Interviewer: What is the target?

Designer: A Loigolactobacillus protein with a copper amine oxidase-like N-terminal domain. Our sequence may cover only part of it.

Interviewer: The target sequence is MMNSIEDRISSYLQWNRPVTVVVDDHRLPVIGLMVNSQIYIPLKAYFQALNQKLVAQGFNVSGDYLGDQFEFTLGTKTLRINGISFPLDQAPFGSNQEIYVSAAFVAVLTRHTYEWAESDRLILFLPLDDANFEVSIAEFPPFSVLPKQFLHKDLGGDGHIPTLFWANAPKETKSFAVMLGDEHPIAAGYSYWNILGLPASATGVAAKDDLSRLTQRSYRGVAPMQSSGYHEYLFYIFALDEAKVATTGALNTIDDAKRVFHGHILDVGIYPTFAML
The starting 92-residue minibinder is DFDFDFDFDYDFLRELGFDFELFRRFLIRLRREPRASREDIRRIMDMVEDWLFRRLIRRILRRMSLEEAREAVRRYERVRENMYRFLDRLLD

Structure prediction before any mutation:
């Protein structure tokens, strides 16, 4: 079992470009790996950096993370911590006397969140905040079809501005930006609503607010093209580390925003919605 | 065909902040949309499941006793299984 497919995958993993692993702003002396667009962390090396060991009995693995007793079985998608079973996105596997686990495995075990920086080939584990940056909309739940009043008048809507709220922005936040991207292939992430430079004290946007000085593109309701199928409309709230982020180019799409805000994004709140005509 | 006997735990999903009844009706409409591939619909369900999973883990890690966490995990696994069984039938 251990020498078949998993051994061949392990041999391939040795030739992959390495993934840098950073935890709490410290680069660990471990090398992560990318296989089939999944990031794996070498768990034995991870625990060695903590001056602790894992116990393996056949395919059963157990250990102690800062007083939390954990166990799992290679090839299964379950992690037990203090007797509680957590589902996993990927099954842990063994190779070359190492145990590889997904980034989500590490996040659950060590109480972190994580980000993948593709251009740097870096997986970043950040402390799990007791409260995370949350975005809500008063008038409709996430993953729902936009009510008609939020559509453009040409589609029989009213162009109503939704009532956005957010909470628990990072303490370093100096400004917020609001954008509404249309992820339909024809629109290619075109933003129907651009507000820049909301103050660090801002906790929302409502129709009654006078935001004309901060509004680059006014919300007039979404206008999905007839017979274009379904649209994913994503409301983005960017928490930024600058009060004024220099605009170095066009800001027409969400991809433009990722480029313009690059290196300044502390967190992003996303509220997904749909439209179908 | 979509009137199957899955027992969805709508109350648990609402505790996680999700309106599955509304979402279910959207998926049924989406299945009839010629420009929505089976892969598109599966990707949307995967997005929802990832979102729900993160909310479950945060609740377990922050706010639950061991016994409450075991029950929450059992409820979540049942809901997840039923959501994907619904998806499999919808895409069949």
């Amino acid at each position: 079992m251990m020498n078949s497919i998993e051994d061949r995958i392990s041999s391939y993993l040795q030739w992959n470009r390495p993934v840098t692993v950073v935890v709490d702003d410290h680069r660990l002396p471990v090398i992560g790996l990318m296989v089939n667009s999944q990031i794996y962390i070498p768990l034995k090396a991870y625990f060695q950096a903590l001056n602790q060991k894992l116990v393996a009995q056949g395919f059963n693995v157990s250990g102690d993370y800062l007083g939390d007793q954990f166990e799992f079985t290679l090839g299964t998608k379950t992690l037990r911590i203090n007797g509680i079973s957590f589902p996993l996105d990927q099954a842990p596997f063994g190779s070359n006397q190492e145990i590889y686990v997904s980034a989500a495995f590490v996040a659950v075990l060590t109480r972190h969140t994580y980000e993948w920086a593709e251009s740097d080939r870096l997986i970043l584990f950040l402390p799990l905040d007791d409260a995370n940056f949350e975005v809500s909309i008063a008038e409709f739940p996430p993953f729902s079809v936009l009510p008609k009043q939020f559509l453009h008048k040409d589609l029989g809507g009213d162009g109503h501005i939704p009532t956005l709220f957010w909470a628990n922005a990072p303490k370093e936040t100096k400004s917020f930006a609001v954008m509404l991207g249309d992820e339909h292939p024809i629109a290619a992430g075109y933003s129907y609503w651009n507000i820049l430079g909301l103050p660090a004290s801002a906790t929302g946007v409502a129709a009654k607010d006078d935001l004309s000085r901060l509004t680059q593109r006014s919300y007039r309701g979404v206008a999905p093209m007839q017979s274009s199928g379904y649209h994913e409309y994503l409301f983005y709230i960017f928490a930024l580390d600058e009060a004024k982020v220099a605009t170095t180019g066009a800001l027409n799409t969400i991809d433009d925003a990722k480029r313009v805000f690059h290196g300044h994004i502390l967190d992003v709140g996303i509220y997904p919605t749909f439209a179908m005509l | 065909d979509f009137d199957f006997d899955f027992d969805f735990d709508y109350d648990f999903l609402r505790e996680l902040g999700f309106d599955f009844e509304l979402f279910r009706r959207f998926l049924i409409r989406l299945r009839r949309e010629p420009r929505a591939s089976r892969e598109d619909i599966r990707r949307i369900m995967d997005m929802v499941e990832d979102w729900l999973f993160r909310r479950l883990i945060r609740r377990i890690l922050r706010r639950m006793s061991l016994e409450e966490a075991r029950e929450a995990v059992r409820r979540y696994e049942r809901v997840r299984e039923n959501m994907y069984r619904f998806l499999d039938r919808l895409l069949d």
Where does it sit?

Designer: Across strands and loops. Its second and third helices cover the target's hydrophobic F143, Y230, F274 and M276, and the third continues toward F86 and R111. Structures and outcomes here are all computed, with no affinity measurements behind them.

Interviewer: What happens with L30Y and L61Y, in the binder's second and third helices?

Designer: The variant scores far below the start, with no reliable placement. L30 originally meets target Y230 and M276, and L61 meets target R111. A bulkier tyrosine may not fit, but this pair cannot show which.

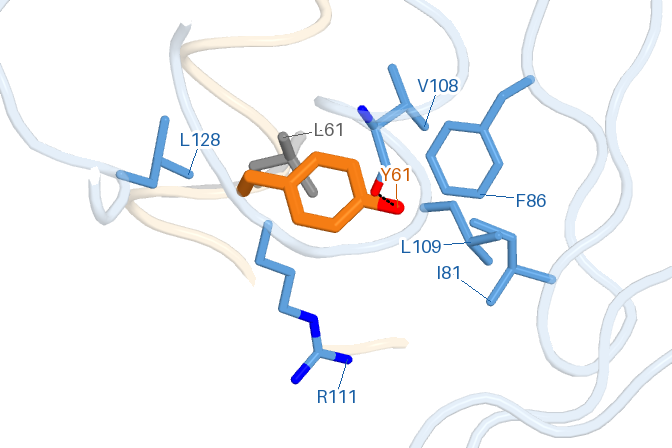
L61Y near target F86, V108 and R111, with the old side chain gray, the new orange and target residues blue. The close-ups each come from a single predicted structure, whose polar contacts are dashed; only those that persist from model to model count as bonds in the text.

Interviewer: And R35H, in a loop?

Designer: Predicted affinity falls. Histidine keeps the hydrogen bond to the target's S227 backbone and touches G229, but loses arginine's packing against S227 and S228, and the binder moves. Reach probably matters here.

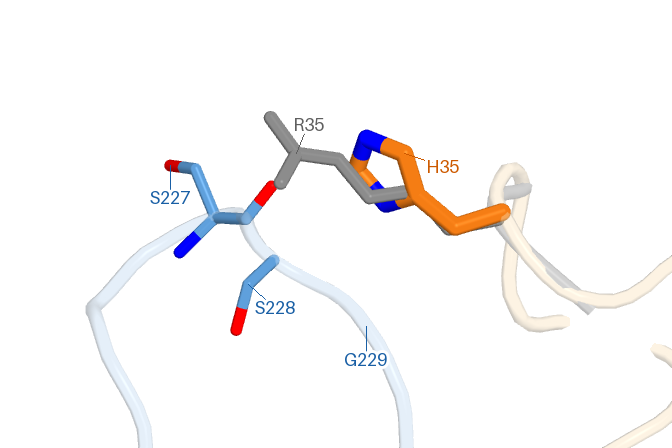
R35H beside target S227, S228 and G229, with the old binder overlaid on the new pose.

Interviewer: R58E, in the third helix?

Designer: It comes out behind in the prediction. Arginine rests against target N132. Glutamate hydrogen-bonds to it, but sits near the target's negative E134, and repulsion may explain why the binder shifts.

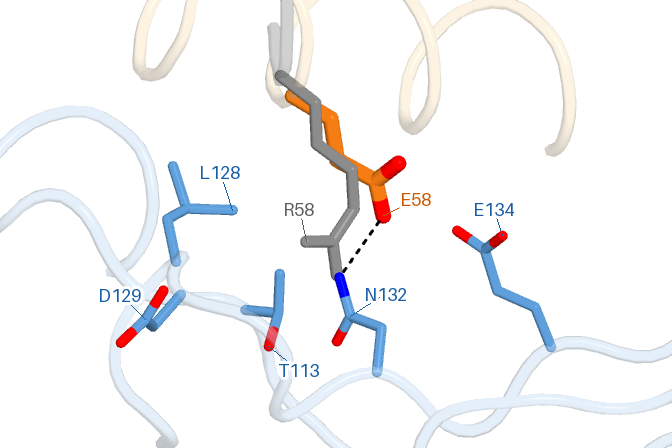
R58E near target N132 and E134.

Interviewer: F23M in the second helix, with A36L in the loop?

Designer: Computed binding drops sharply, and the model finds no dependable arrangement. Originally F23 touches target F143, and A36 target Y230. Losing the ring or crowding the loop could be responsible.

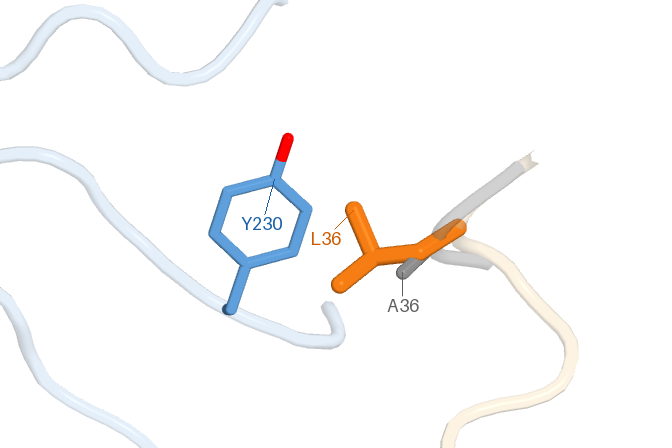
A36L beside target Y230, with the variant overlaid on the earlier pose.

Interviewer: V48A and F53Y, both in the third helix?

Designer: Predicted affinity rises, making this the template, the design later mutations build on. Alanine still touches target F143. Tyrosine keeps phenylalanine's contact with target P87, hydrogen-bonds to its backbone and reaches V108. Binder W51 also gains target P272 and a backbone hydrogen bond to I270. The smaller alanine may allow closer seating, but either mutation could account for the gain.

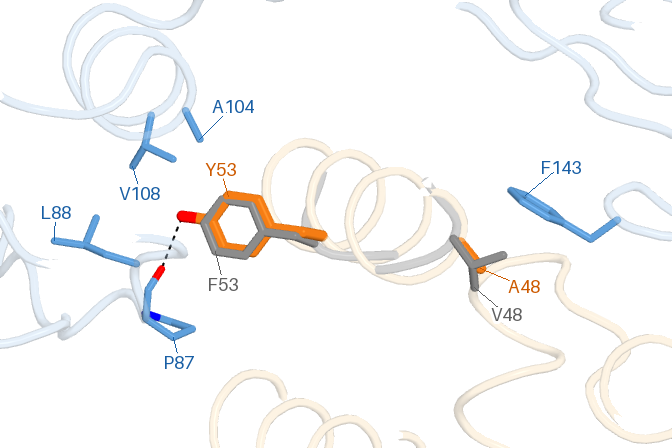
F53Y and V48A with target P87, V108 and F143.

Interviewer: A36L again, now with R54W in the third helix?

Designer: This scores far below the template. Leucine adds target M276 to its Y230 contact, but binder L30 loses Y230. Tryptophan spreads over the target's A104, A107, V108 and Y114, giving up arginine's hydrogen bond to the Y114 backbone. The added hydrophobic contact apparently cannot offset the disruption.

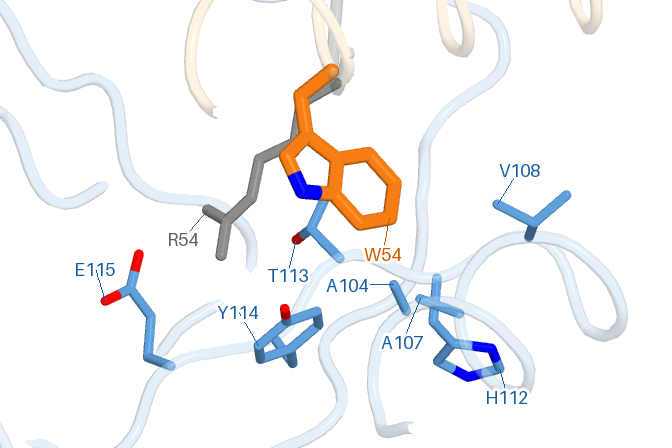
R54W among target A104, A107, V108 and Y114.

Interviewer: What about L61Y alone?

Designer: Computed binding goes up substantially, and it becomes the template. Tyrosine keeps leucine's contact with target R111 and adds a hydrogen bond to the target's V108 backbone, a likely source of the gain. That casts suspicion on L30Y in the earlier pair, although the template has changed since.

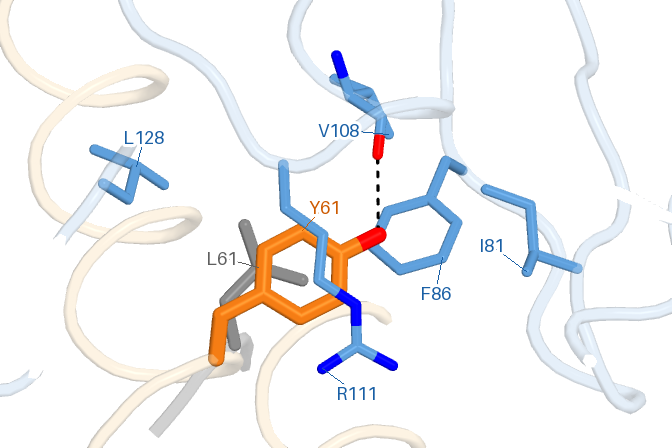
L61Y beside target V108 and R111.

Interviewer: A48G, with V73E in the fourth helix?

Designer: The pair comes out far behind in the prediction. Glycine only grazes target F143, and glutamate abandons valine's contact with target F86. The binder shifts, and its W51 loses target I270 and P272. Both mutations remove hydrophobic packing, and glycine may also loosen the helix.

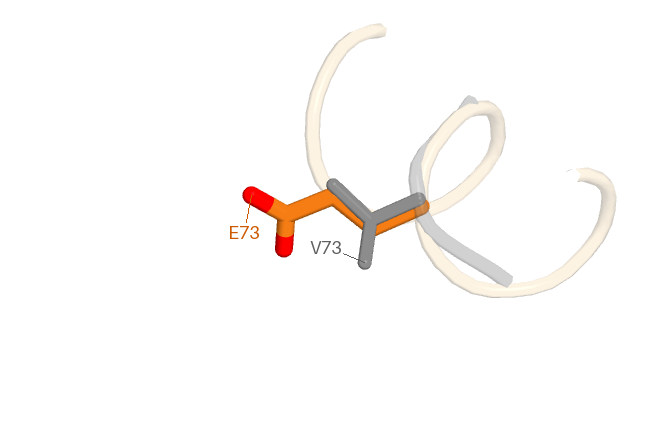
V73E, with the old binder overlaid on the new pose and no target residue close enough to draw.

Interviewer: L22I in the second helix and Y84D in the fourth?

Designer: The variant scores above the template and replaces it. Isoleucine touches target P141 and S144 just as leucine does, and binder position 84 has no lasting target contact either way. Binder Y76 picks up target P87, but the contacts offer no clear explanation.

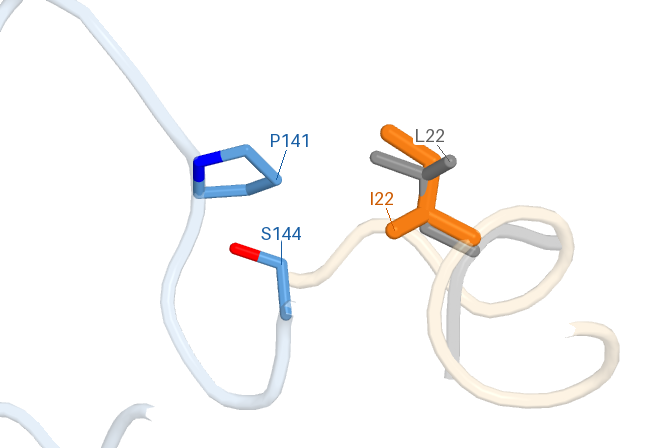
L22I against target P141 and S144.

Interviewer: Y53L together with V73R?

Designer: Predicted affinity falls steeply. Leucine loses tyrosine's hold on target P87 and V108, hydrogen bond included. Arginine leaves target F86 for D25 as the binder repositions. Both 53 and 73 plausibly help anchor this end.

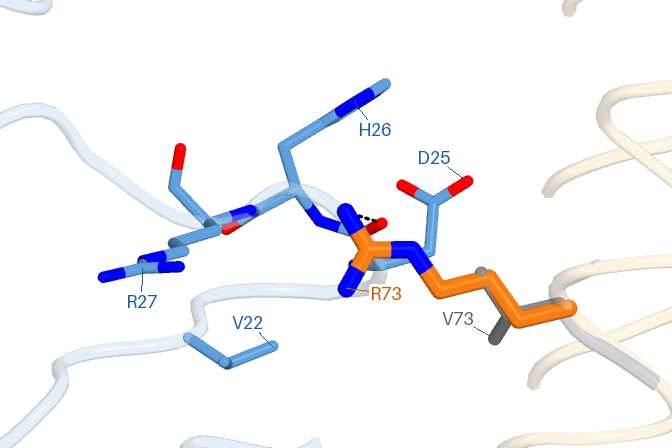
V73R near target D25, with the old binder overlaid on the new pose.

Interviewer: I57V and R58I, neighbors in the third helix?

Designer: They score well below the template. Valine retains target F86 and V108. In this template, R58 lies against target T113 and L128 and forms a salt bridge with D267. Isoleucine touches L128 and N132 but cannot pair charges. That seems the likelier cost, though neither mutation is isolated.

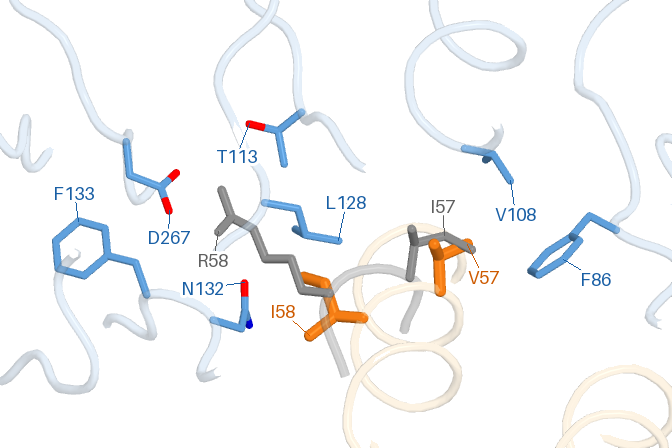
R58I and I57V with target F86, V108, L128 and D267.

Interviewer: D19L, in the loop before the second helix?

Designer: Computed binding goes down a long way. Aspartate touches target P141, whereas leucine moves to P142. Binder F18, I22 and F26 lose target F143, S144 and M276, respectively. Aspartate may set the local shape that positions these hydrophobic residues.

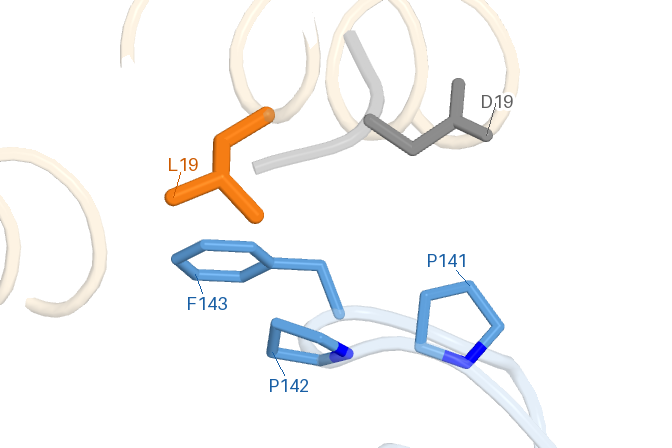
D19L beside target P141, P142 and F143.

Interviewer: And the loop mutation E33D?

Designer: Predicted affinity is essentially unchanged, so the template stays. Both acids touch target M276. Binder R35 trades its backbone hydrogen bond from target S227 to L277, and binder R29 gains one to target M276, suggesting this edge can rearrange.

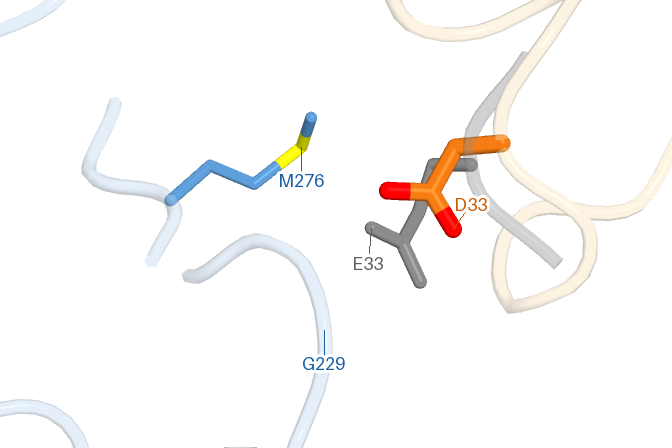
E33D near target G229 and M276.

Interviewer: R35G with R58K?

Designer: This comes out behind in the prediction. Glycine gives up arginine's contacts with target S227 and G229. Lysine preserves target L128 and the D267 salt bridge but loses T113. Keeping that charge is not enough to sustain the pair, and either loss could contribute.

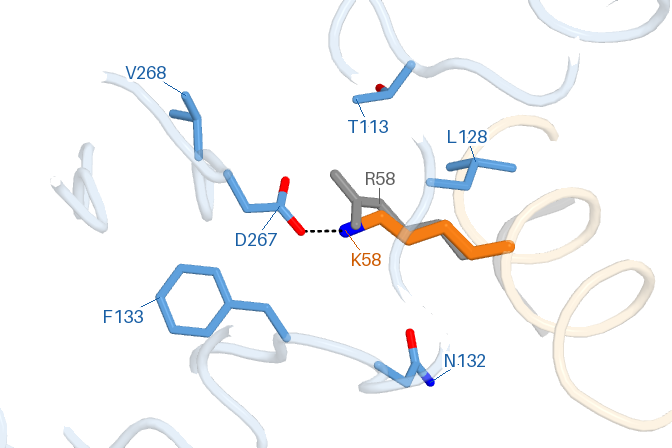
R58K near target T113, L128 and D267.

Interviewer: R55N in the third helix and E77L in the fourth?

Designer: Predicted affinity drops heavily. Asparagine loses arginine's salt bridge to target E134, while leucine leaves glutamate's partner, target P87, and merely brushes R27 and L122. The whole binder shifts, so the causes are hard to separate.

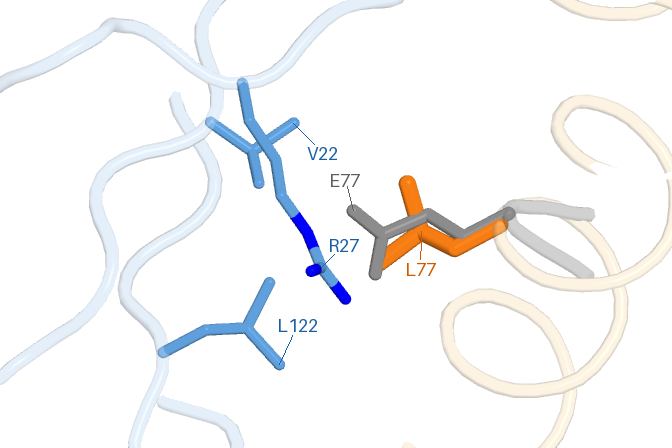
E77L near target R27 and L122, with the old binder overlaid on the new pose.

Interviewer: L30F with Y61L?

Designer: The variant scores far below the template. Phenylalanine keeps target Y230 and M276, though binder A36 loses Y230. Leucine touches target R111 and L128 but gives up V108 and its backbone hydrogen bond. Undoing L61Y probably explains much of the decline, with L30F's share unknown.

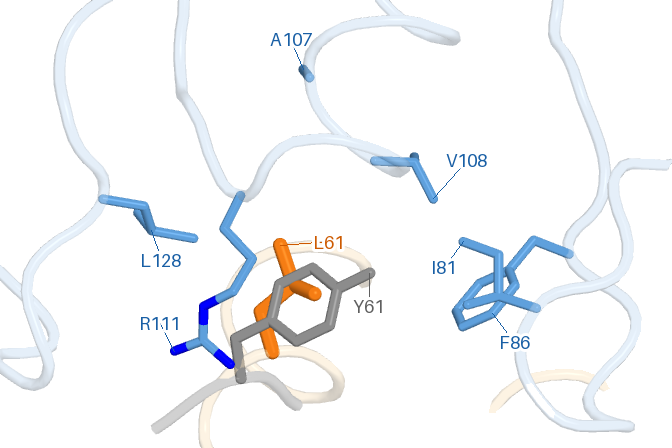
Y61L near target V108, R111 and L128.

Interviewer: Which design is best overall?

Designer: The one carrying L22I, V48A, F53Y, L61Y and Y84D. It comes out far ahead of the start in the prediction, with a confidently modelled interface.
Its sequence is DFDFDFDFDYDFLRELGFDFEIFRRFLIRLRREPRASREDIRRIMDMAEDWLYRRLIRRIYRRMSLEEAREAVRRYERVRENMDRFLDRLLD

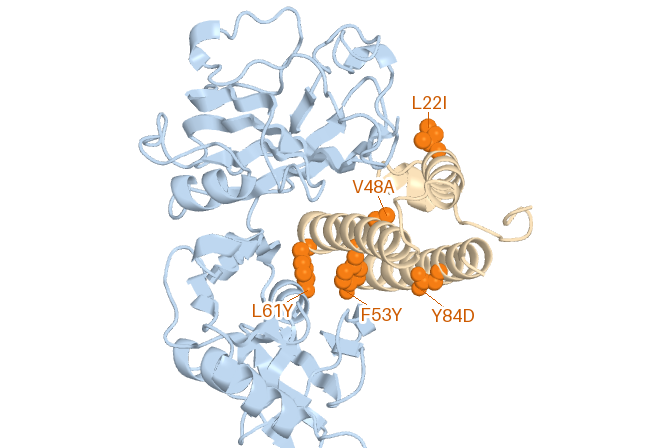
The final complex, target pale blue and binder pale orange, with side chains that differ from the start as orange spheres.

Interviewer: So what does this target want from a binder?

Designer: The predictions favor hydrophobic cover for the target's F143, Y230, F274 and M276, supplied by binder F18, F23, F26, L30, I44, M47, A48 and W51. Binder I57 and V73 do likewise for target F86. They also favor side chains that both pack and hydrogen-bond to the target's backbone: most clearly tyrosine at binder position 61, and probably tyrosine at 53. Around these, the best design keeps binder D19, arginines at 35 and 54 to reach target backbone, and arginines at 43, 55 and 58 facing the target's acidic E232, E134 and D267.

Single mutations argue against leucine at binder position 19, histidine at 35 and glutamate at 58, while 33 accepts either acid. With less certainty, since the evidence comes from pairs, the predictions disfavor extra bulk at 30 and 36, glycine at 48 and charge at 73.